What a small helical binder needs against a CheY-like receiver protein

One arginine stands out at this site: a positive charge on a target helix, with greasy side chains close by. The target is a response regulator receiver protein (CheY-like) from Sulfurimonadaceae, and the binder is a 75-residue miniprotein. The structures and the verdicts on binding below are all a prediction model's reasonable guesses; nothing here has been measured.

Target sequence: MTENNIKISSSRLKDISFGMRVLLVEDDPIIQQQLKVFLLRFFAHIDTANNGVEALKLYEKNKYDLIVTDLSMPQMGGIELSIHVKEMDTDQYIIVVSAHFESDKLIDLLNIGVGGFIIKPVDFTLVIKQLTKICQVISNRNELKYLNKILENTNKELQESNIQYQSALNESMNLKKQL
Starting binder sequence: MTLEEKIQALMDIVWLAKQLGADDEELEGQVKFVIEKIRELIEENDKEEVVRLVKEAMAERDGYPESLQDFVKSL

The two are predicted to dock like this:
Amino acid sequence: MTENNIKISSSRLKDISFGMRVLLVEDDPIIQQQLKVFLLRFFAHIDTANNGVEALKLYEKNKYDLIVTDLSMPQMGGIELSIHVKEMDTDQYIIVVSAHFESDKLIDLLNIGVGGFIIKPVDFTLVIKQLTKICQVISNRNELKYLNKILENTNKELQESNIQYQSALNESMNLKKQL
Amino acid sequence: MTLEEKIQALMDIVWLAKQLGADDEELEGQVKFVIEKIRELIEENDKEEVVRLVKEAMAERDGYPESLQDFVKSL
């Protein structure tokens, strides 16, 4: 992998991903550090967890744009973690990392609705491409949520203003009747 | 993970940090982390096998920091 290929591929991801929060779930300290060093180039906010139980505790207290999780971990693995997370928020983006995917595990992950897969050993050029696609979808959804919030508040303000206007109009009409 | 896979992951930490724009202080922190882990692997495994795998991984890429290159040469 050449230096130029990684730099060119990474610039768009940096632009999209700034400000997103990531939960990284990996029990192997070497792989956790490898993924963390990589992810810190694109994401300003990374929390780490060493298994699914620790990850779920963090998830219950915090909001994350993306979860990156290994499948095989002590106490709670990535499939079970993904099920719990999707029960809380069906729209949560999850990327799964594994050395290999057996067909039954692939079916489980598809039914859960995870957003992507990374196969070990990690090809970081491919991961940049995958993350760019996912982060663009996350960014678009976050922007739509923000715009919808603004529209709801504006509509509420207009409804309140209309009620006030109708009350004033009715009062004015009653005064005119008394001459 | 196999020993070879562990060593490749360790070398990736430093190489990715440099390729993705880590400053000198962060890069040297990653070099220290990786050196410590290689020393641990030497204690836990056959030293000659670990050294061979580290040298092979370094030879596959250009651009490792001089501090890591010097360590590997000292093995």

That arginine is target Arg41, and binder Glu26 forms a salt bridge with it. Binder helix 1 supplies most of the other contacts: Leu10 on target Ile30, Asp12 on Gln34, Ile13 on Gln33 and Gln34, Trp15 on Met1 and Ile6, Leu16 on Phe124, Gln19 on Glu3, and Leu20 on Ile6, Phe38 and Arg41. From helix 2, Gln30 and Phe33 reach target Gln33. Each design below changes the best design so far, and replaces it only if predicted to bind better. Try guessing before reading each answer.

Label the design with binder mutations Met1 to Leu, Lys6 to Asp, Leu10 to Lys and Glu26 to Arg as gain, loss or neutral for binding.
Prediction: Loss. The model can no longer place the binder with confidence. Before, Met1 touched target Ile31, Leu10 covered Ile30, Lys6 only grazed Ile30, and Glu26 paired with Arg41. Arg26 would probably repel Arg41, though four mutations at once leave the blame shared.

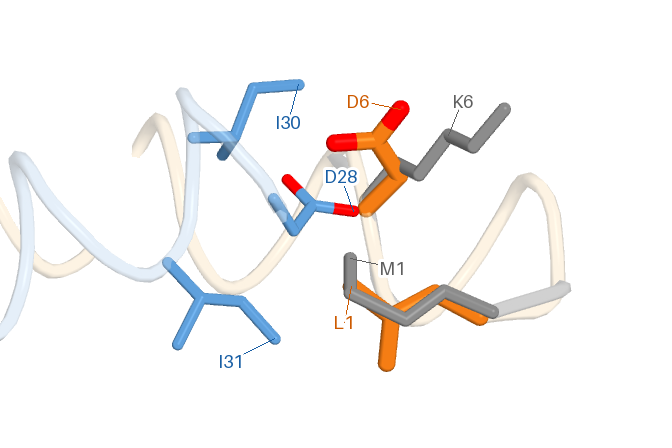
Binder Met1 to Leu and Lys6 to Asp, modelled on the earlier design's pose near target Asp28, Ile30 and Ile31, with old side chains gray, new ones orange and target residues blue. The close-ups each come from a single predicted structure, whose polar contacts are dashed; the text follows the consensus of the predictions, so the two can differ.

Is the binder worse than the best design so far after Lys6 to Gly, Leu20 to Ile and Phe33 to Ile?
Prediction: Yes, it binds worse. No reliable docking survives. Leu20 had nestled against target Ile6, Phe38 and Arg41, and Phe33 against Gln33. Ile20 is just as greasy, so a difference in shape may matter, but the three mutations cannot be separated.

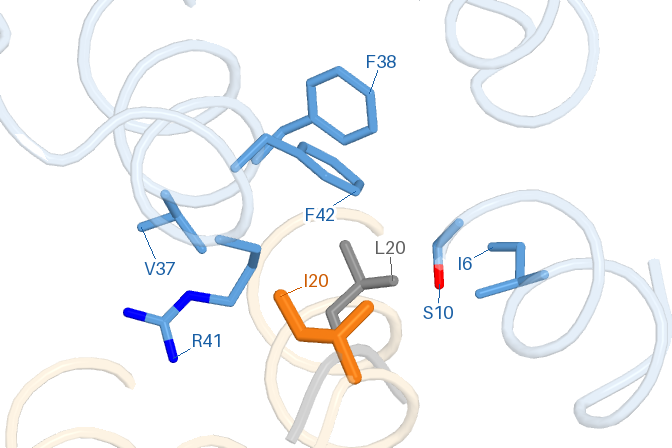
Binder Leu20 to Ile, modelled on the earlier design's pose near target Ile6, Phe38 and Arg41.

How would you describe the impact on binding of Asp12 to Asn, Ala17 to Phe, Ala22 to Leu and Glu26 to Tyr?
Prediction: Negative, most likely. The predicted pose becomes uncertain. Asp12 had hydrogen-bonded to target Gln34 and Glu26 had paired with Arg41, while Ala17 and Ala22 made only slight contact. Tyr26 has no negative charge to offer Arg41, which is one plausible cause among four changes.

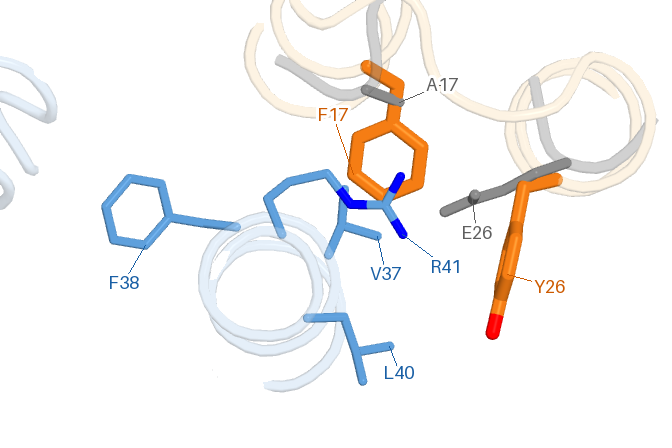
Binder Glu26 to Tyr and Ala17 to Phe, modelled on the earlier design's pose near target Val37, Phe38 and Arg41.

Label the design with Leu16 to Ile and Glu26 to Ala as gain, loss or neutral.
Prediction: Loss. The model finds no arrangement it trusts. Leu16 had covered target Phe124, and Glu26 had held Arg41. Ala26 is small and uncharged, so the salt bridge cannot form; whether that or Ile16 does the harm is unresolved.

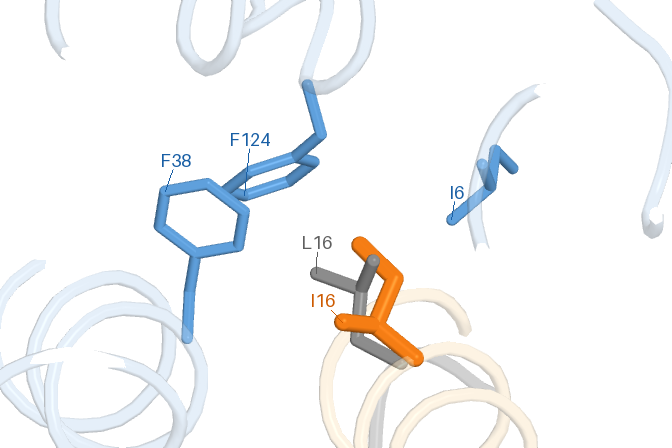
Binder Leu16 to Ile near target Ile6, Phe38 and Phe124.

Is the binder worse than the best design so far after Asp12 to Ser, Ala17 to Pro and Glu26 to Lys?
Prediction: Yes, it binds worse. Confidence in the docked pose is lost, and with it the contacts of Asp12 with target Gln34 and Glu26 with Arg41. Lys26 would set positive against positive, a likely but unproven contributor.

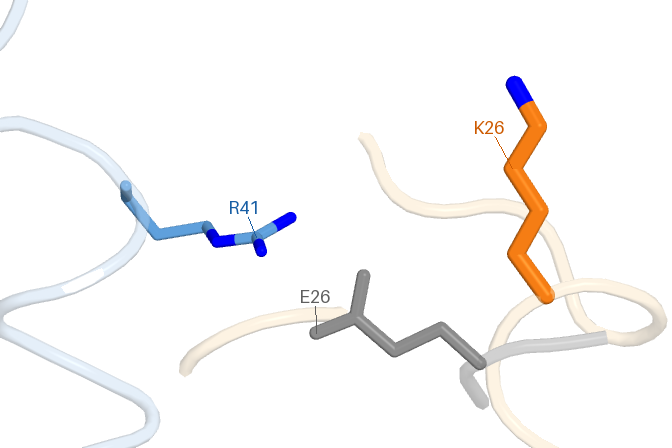
Binder Glu26 to Lys, modelled on the earlier design's pose near target Arg41.

How would you describe the impact on binding of Ala9 to Met, Asp12 to His and Ala17 to Pro?
Prediction: Negative, most likely. The pose is again unsettled. Ala9 had lightly touched target Ile30 and Gln34, Asp12 had bonded to Gln34, and Ala17 had brushed Val37. Proline tends to disrupt a helix, and position 17 lies in helix 1, so it is a suspect, not a proven culprit.

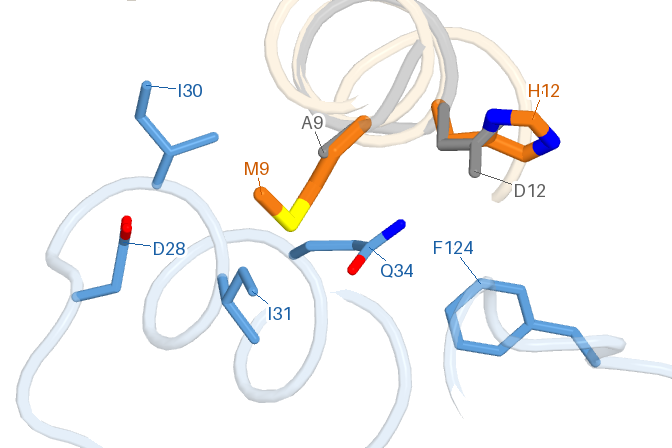
Binder Ala9 to Met and Asp12 to His, modelled on the earlier design's pose near target Ile30, Ile31 and Gln34.

Label the design with Leu41 to Phe and Gly63 to Glu as gain, loss or neutral.
Prediction: Neutral. Leu41, on helix 2, had no steady target contact; Phe41 now covers target Ile30, and Leu16 adds Phe38. Against that, Asp12 loses its contact and hydrogen bond with Gln34, and binder Asp62 sits near target Glu3, negative beside negative. Gains and losses may roughly cancel. Neither mutation is kept.

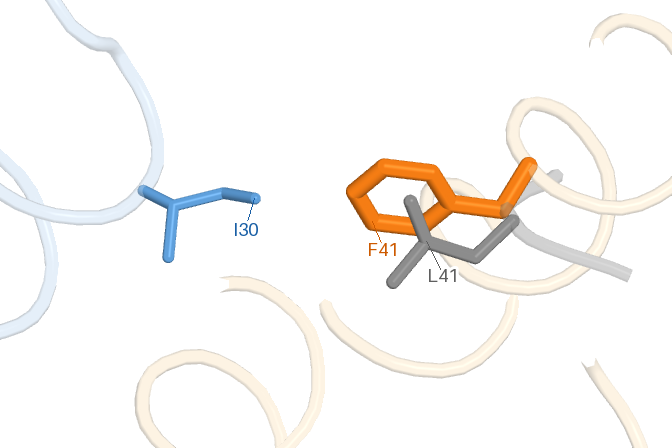
Binder Leu41 to Phe near target Ile30.

Is the binder worse than the best design so far after Ala9 to Gln and Glu26 to Gln?
Prediction: Yes, it binds worse. No dependable pose remains. Ala9 had made only light contact with target Ile30 and Gln34, while Glu26 had paired with Arg41. Gln26 is close to glutamate in size but uncharged, which hints that charge matters here, although Gln9 changed too.

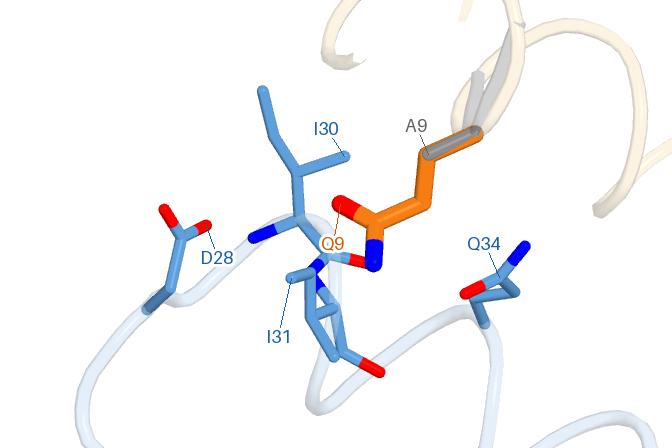
Binder Ala9 to Gln, modelled on the earlier design's pose near target Ile30, Ile31 and Gln34.

How would you describe the impact on binding of Ala17 to Phe and Phe33 to Leu?
Prediction: Negative, most likely. The model stops committing to a pose. Ala17 had just skimmed target Val37, and Phe33 had lain against Gln33. Phe17 is far bulkier than alanine and may not fit, but Leu33 could share the blame.

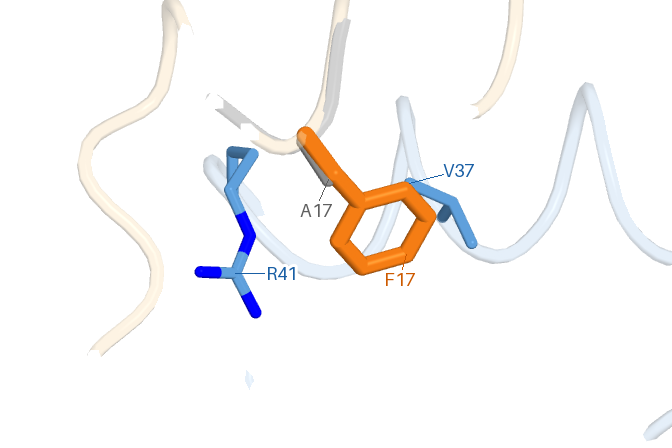
Binder Ala17 to Phe, modelled on the earlier design's pose near target Val37 and Arg41.

Label the design with Leu10 to Phe and Asp12 to Phe as gain, loss or neutral.
Prediction: Loss. The docking is no longer trustworthy. Leu10 had covered target Ile30, and Asp12 had bonded to Gln34. Phe12 swaps a charged side chain for a large greasy one, probably a poor match for polar Gln34; Phe10 may also contribute.

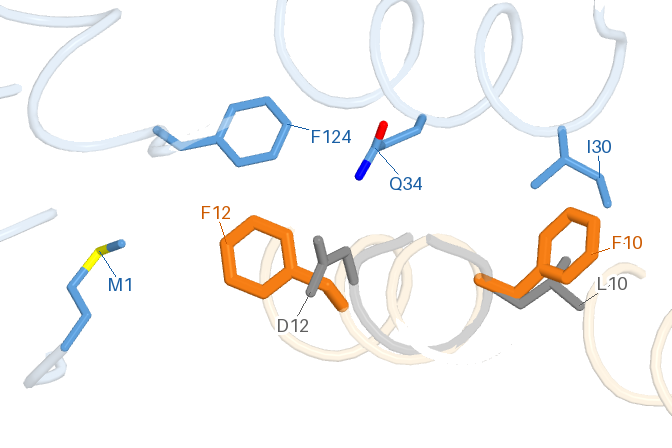
Binder Leu10 to Phe and Asp12 to Phe, modelled on the earlier design's pose near target Ile30, Gln34 and Phe124.

Is the binder worse than the best design so far after Leu10 to Pro, Gln19 to Arg and Gly21 to Glu?
Prediction: Yes, it binds worse. The interface cannot be placed confidently. Leu10 had rested on target Ile30, Gln19 on Glu3, and Gly21 had come only marginally near Arg41. Arg19 and Glu21 each face an opposite charge, yet the design still fails to improve; proline within helix 1 is a possible reason.

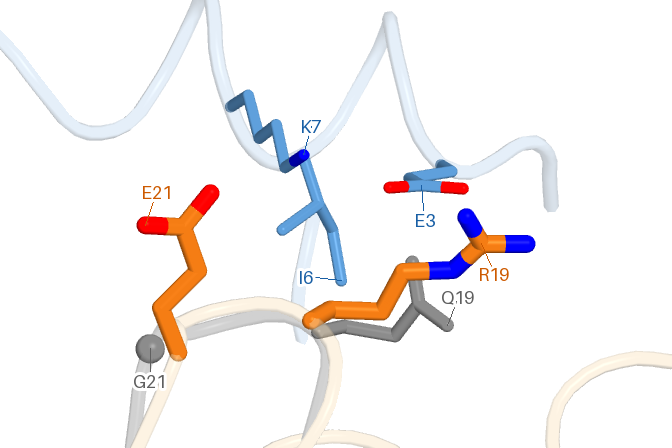
Binder Gln19 to Arg and Gly21 to Glu, modelled on the earlier design's pose near target Glu3, Ile6 and Lys7.

How would you describe the impact on binding of Asp12 to Tyr and Leu20 to Phe?
Prediction: Negative, most likely. A firm pose is missing. Asp12 had bonded to target Gln34, and Leu20 had filled in against Ile6, Phe38 and Arg41. Phe20 stays greasy but is larger, so it may fit badly; Tyr12 clouds the reading.

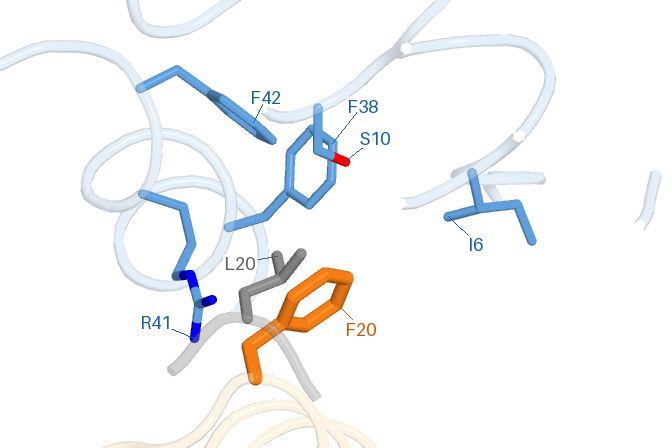
Binder Leu20 to Phe near target Ile6, Phe38, Arg41 and Phe42.

Label the design with Ala22 to Val and Phe33 to Tyr as gain, loss or neutral.
Prediction: Loss. The model loses its grip on the pose. Ala22 had made only faint contact with target Arg41, and Phe33 had lain on Gln33. Both changes are modest, and the old contacts do not explain the result.

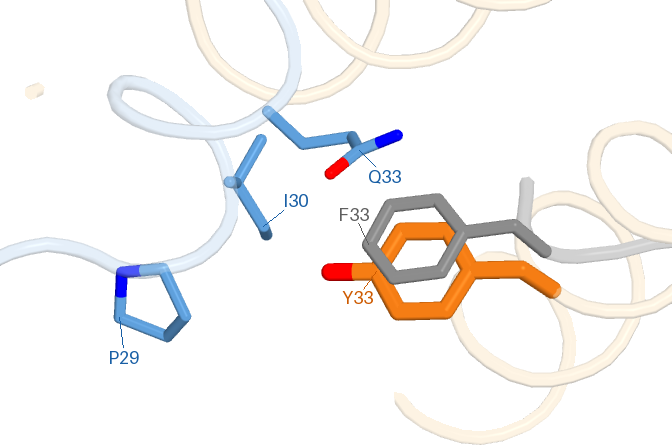
Binder Phe33 to Tyr near target Pro29, Ile30 and Gln33.

Is the binder worse than the best design so far after Lys6 to Arg and Gly63 to Glu?
Prediction: No, it binds better. Both mutations are carried forward. Lys6 had only grazed target Ile30; Arg6 forms a salt bridge with Asp28. That opposite-charge pairing probably helps, even though Glu63 sits near like-charged Glu3 and Asp12 loses its contact with Gln34. The two mutations' shares remain unknown.

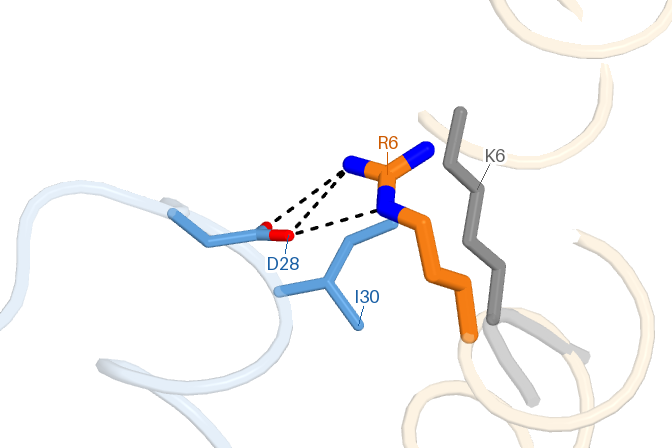
Binder Lys6 to Arg near target Asp28 and Ile30.

How would you describe the impact on binding of Gln19 to Val and Met58 to Leu?
Prediction: Positive, most likely. Both join the best design so far. Gln19 had touched and hydrogen-bonded to target Glu3; Val19 keeps the touch without the bond. Position 58 has no steady target contact before or after. Elsewhere, Asp12 regains its hydrogen bond to Gln34, Leu16 adds Phe38, and Glu63 now touches Glu3. These added contacts may outweigh the lost bond.

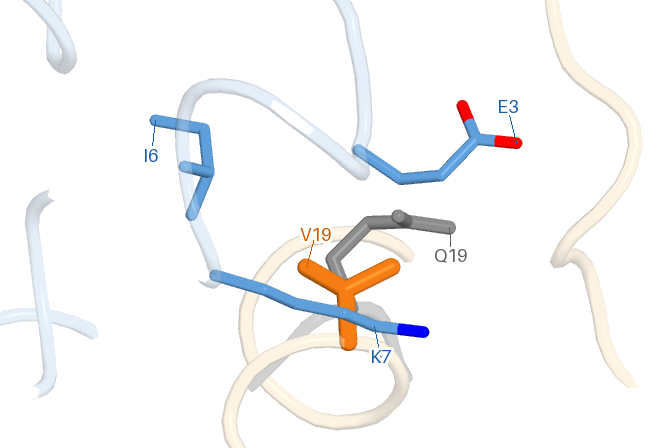
Binder Gln19 to Val near target Glu3, Ile6 and Lys7.

Label the design with Phe33 to Tyr, Lys37 to His, Leu41 to Phe and Asp62 to Gly as gain, loss or neutral.
Prediction: Gain. All four are retained. Tyr33 still lies on target Gln33, as Phe33 did. His37 and Phe41, replacing residues without steady contact, both reach Ile30, and position 62 touches nothing steadily either way. The extra aromatic cover on Ile30 may help, but no single mutation can claim the gain.

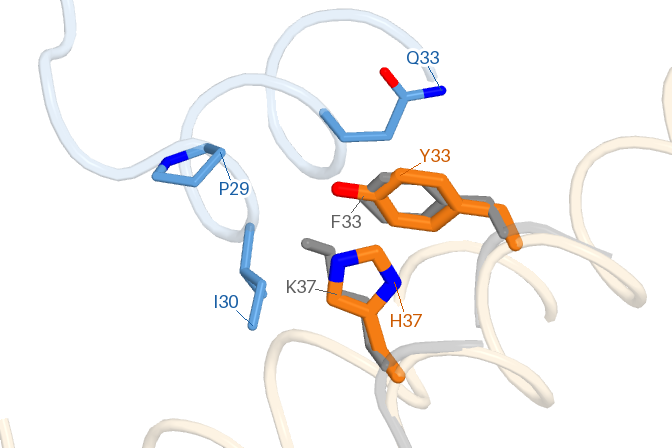
Binder Phe33 to Tyr and Lys37 to His near target Pro29, Ile30 and Gln33.

Is the binder worse than the best design so far after Leu27 to Ile, Val31 to Ile and Lys73 to Glu?
Prediction: No, it binds better. All three are adopted. None of these positions, two on helix 2 and one on helix 4, has a steady target contact before or after, so the contacts do not explain the improvement.

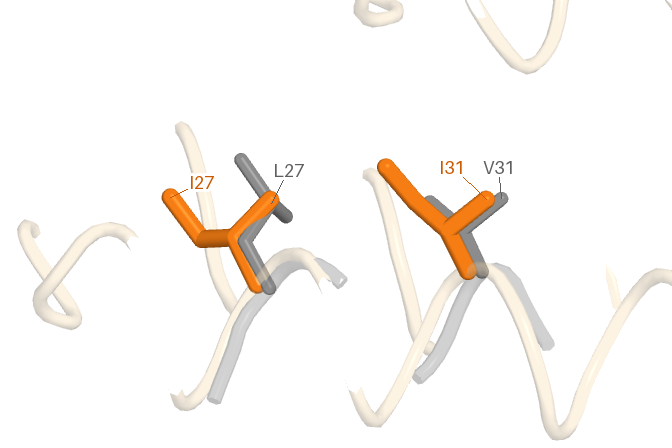
Binder Leu27 to Ile and Val31 to Ile, with no target residue close enough to be drawn.

This last design is the best overall. It is predicted to bind far better than the start, with a confidently modelled interface.

Final binder sequence: MTLEERIQALMDIVWLAKVLGADDEEIEGQIKYVIEHIREFIEENDKEEVVRLVKEALAERGEYPESLQDFVESL

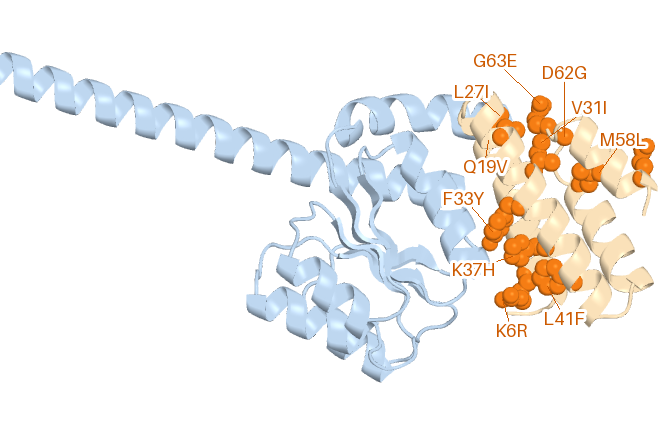
The whole final complex, target pale blue and binder pale orange, with side chains that differ from the start shown as orange spheres.

What does this target want from a binder? The predictions favor a negative side chain facing target Arg41: Glu26 stays throughout, and every design replacing it is predicted to be worse, whether the newcomer is positive, neutral, small or aromatic, though always alongside other mutations. They also favor a positive side chain near Asp28, where Arg6 forms a salt bridge; designs with Asp or Gly there fare worse, again in company.

For the greasy surface, the predictions favor leucine at binder positions 10, 16 and 20, covering target Ile30, Phe38, Phe124 and Ile6. The swaps tried there all sit in losing designs, even when greasy. Aromatic residues at 37 and 41 add cover on Ile30, but Phe41 also appears in a neutral design. Tyr33 appears in both a losing and a winning design, so its value depends on context or partners.

Asp12 is worth keeping beside Gln34, since all its replacements accompany losses; yet one design improves without that contact, so it looks helpful, not essential. At position 19, valine against Glu3 is favored over glutamine, with Met58 to Leu sharing the credit. Trp15, Ile13 and Gln30 hold their contacts throughout but are never tested.

What to avoid, as far as the predictions go: positive charge facing Arg41, proline within helix 1, and bulk at Ala17. Each warning comes from combined mutations, so single changes would be the natural next check.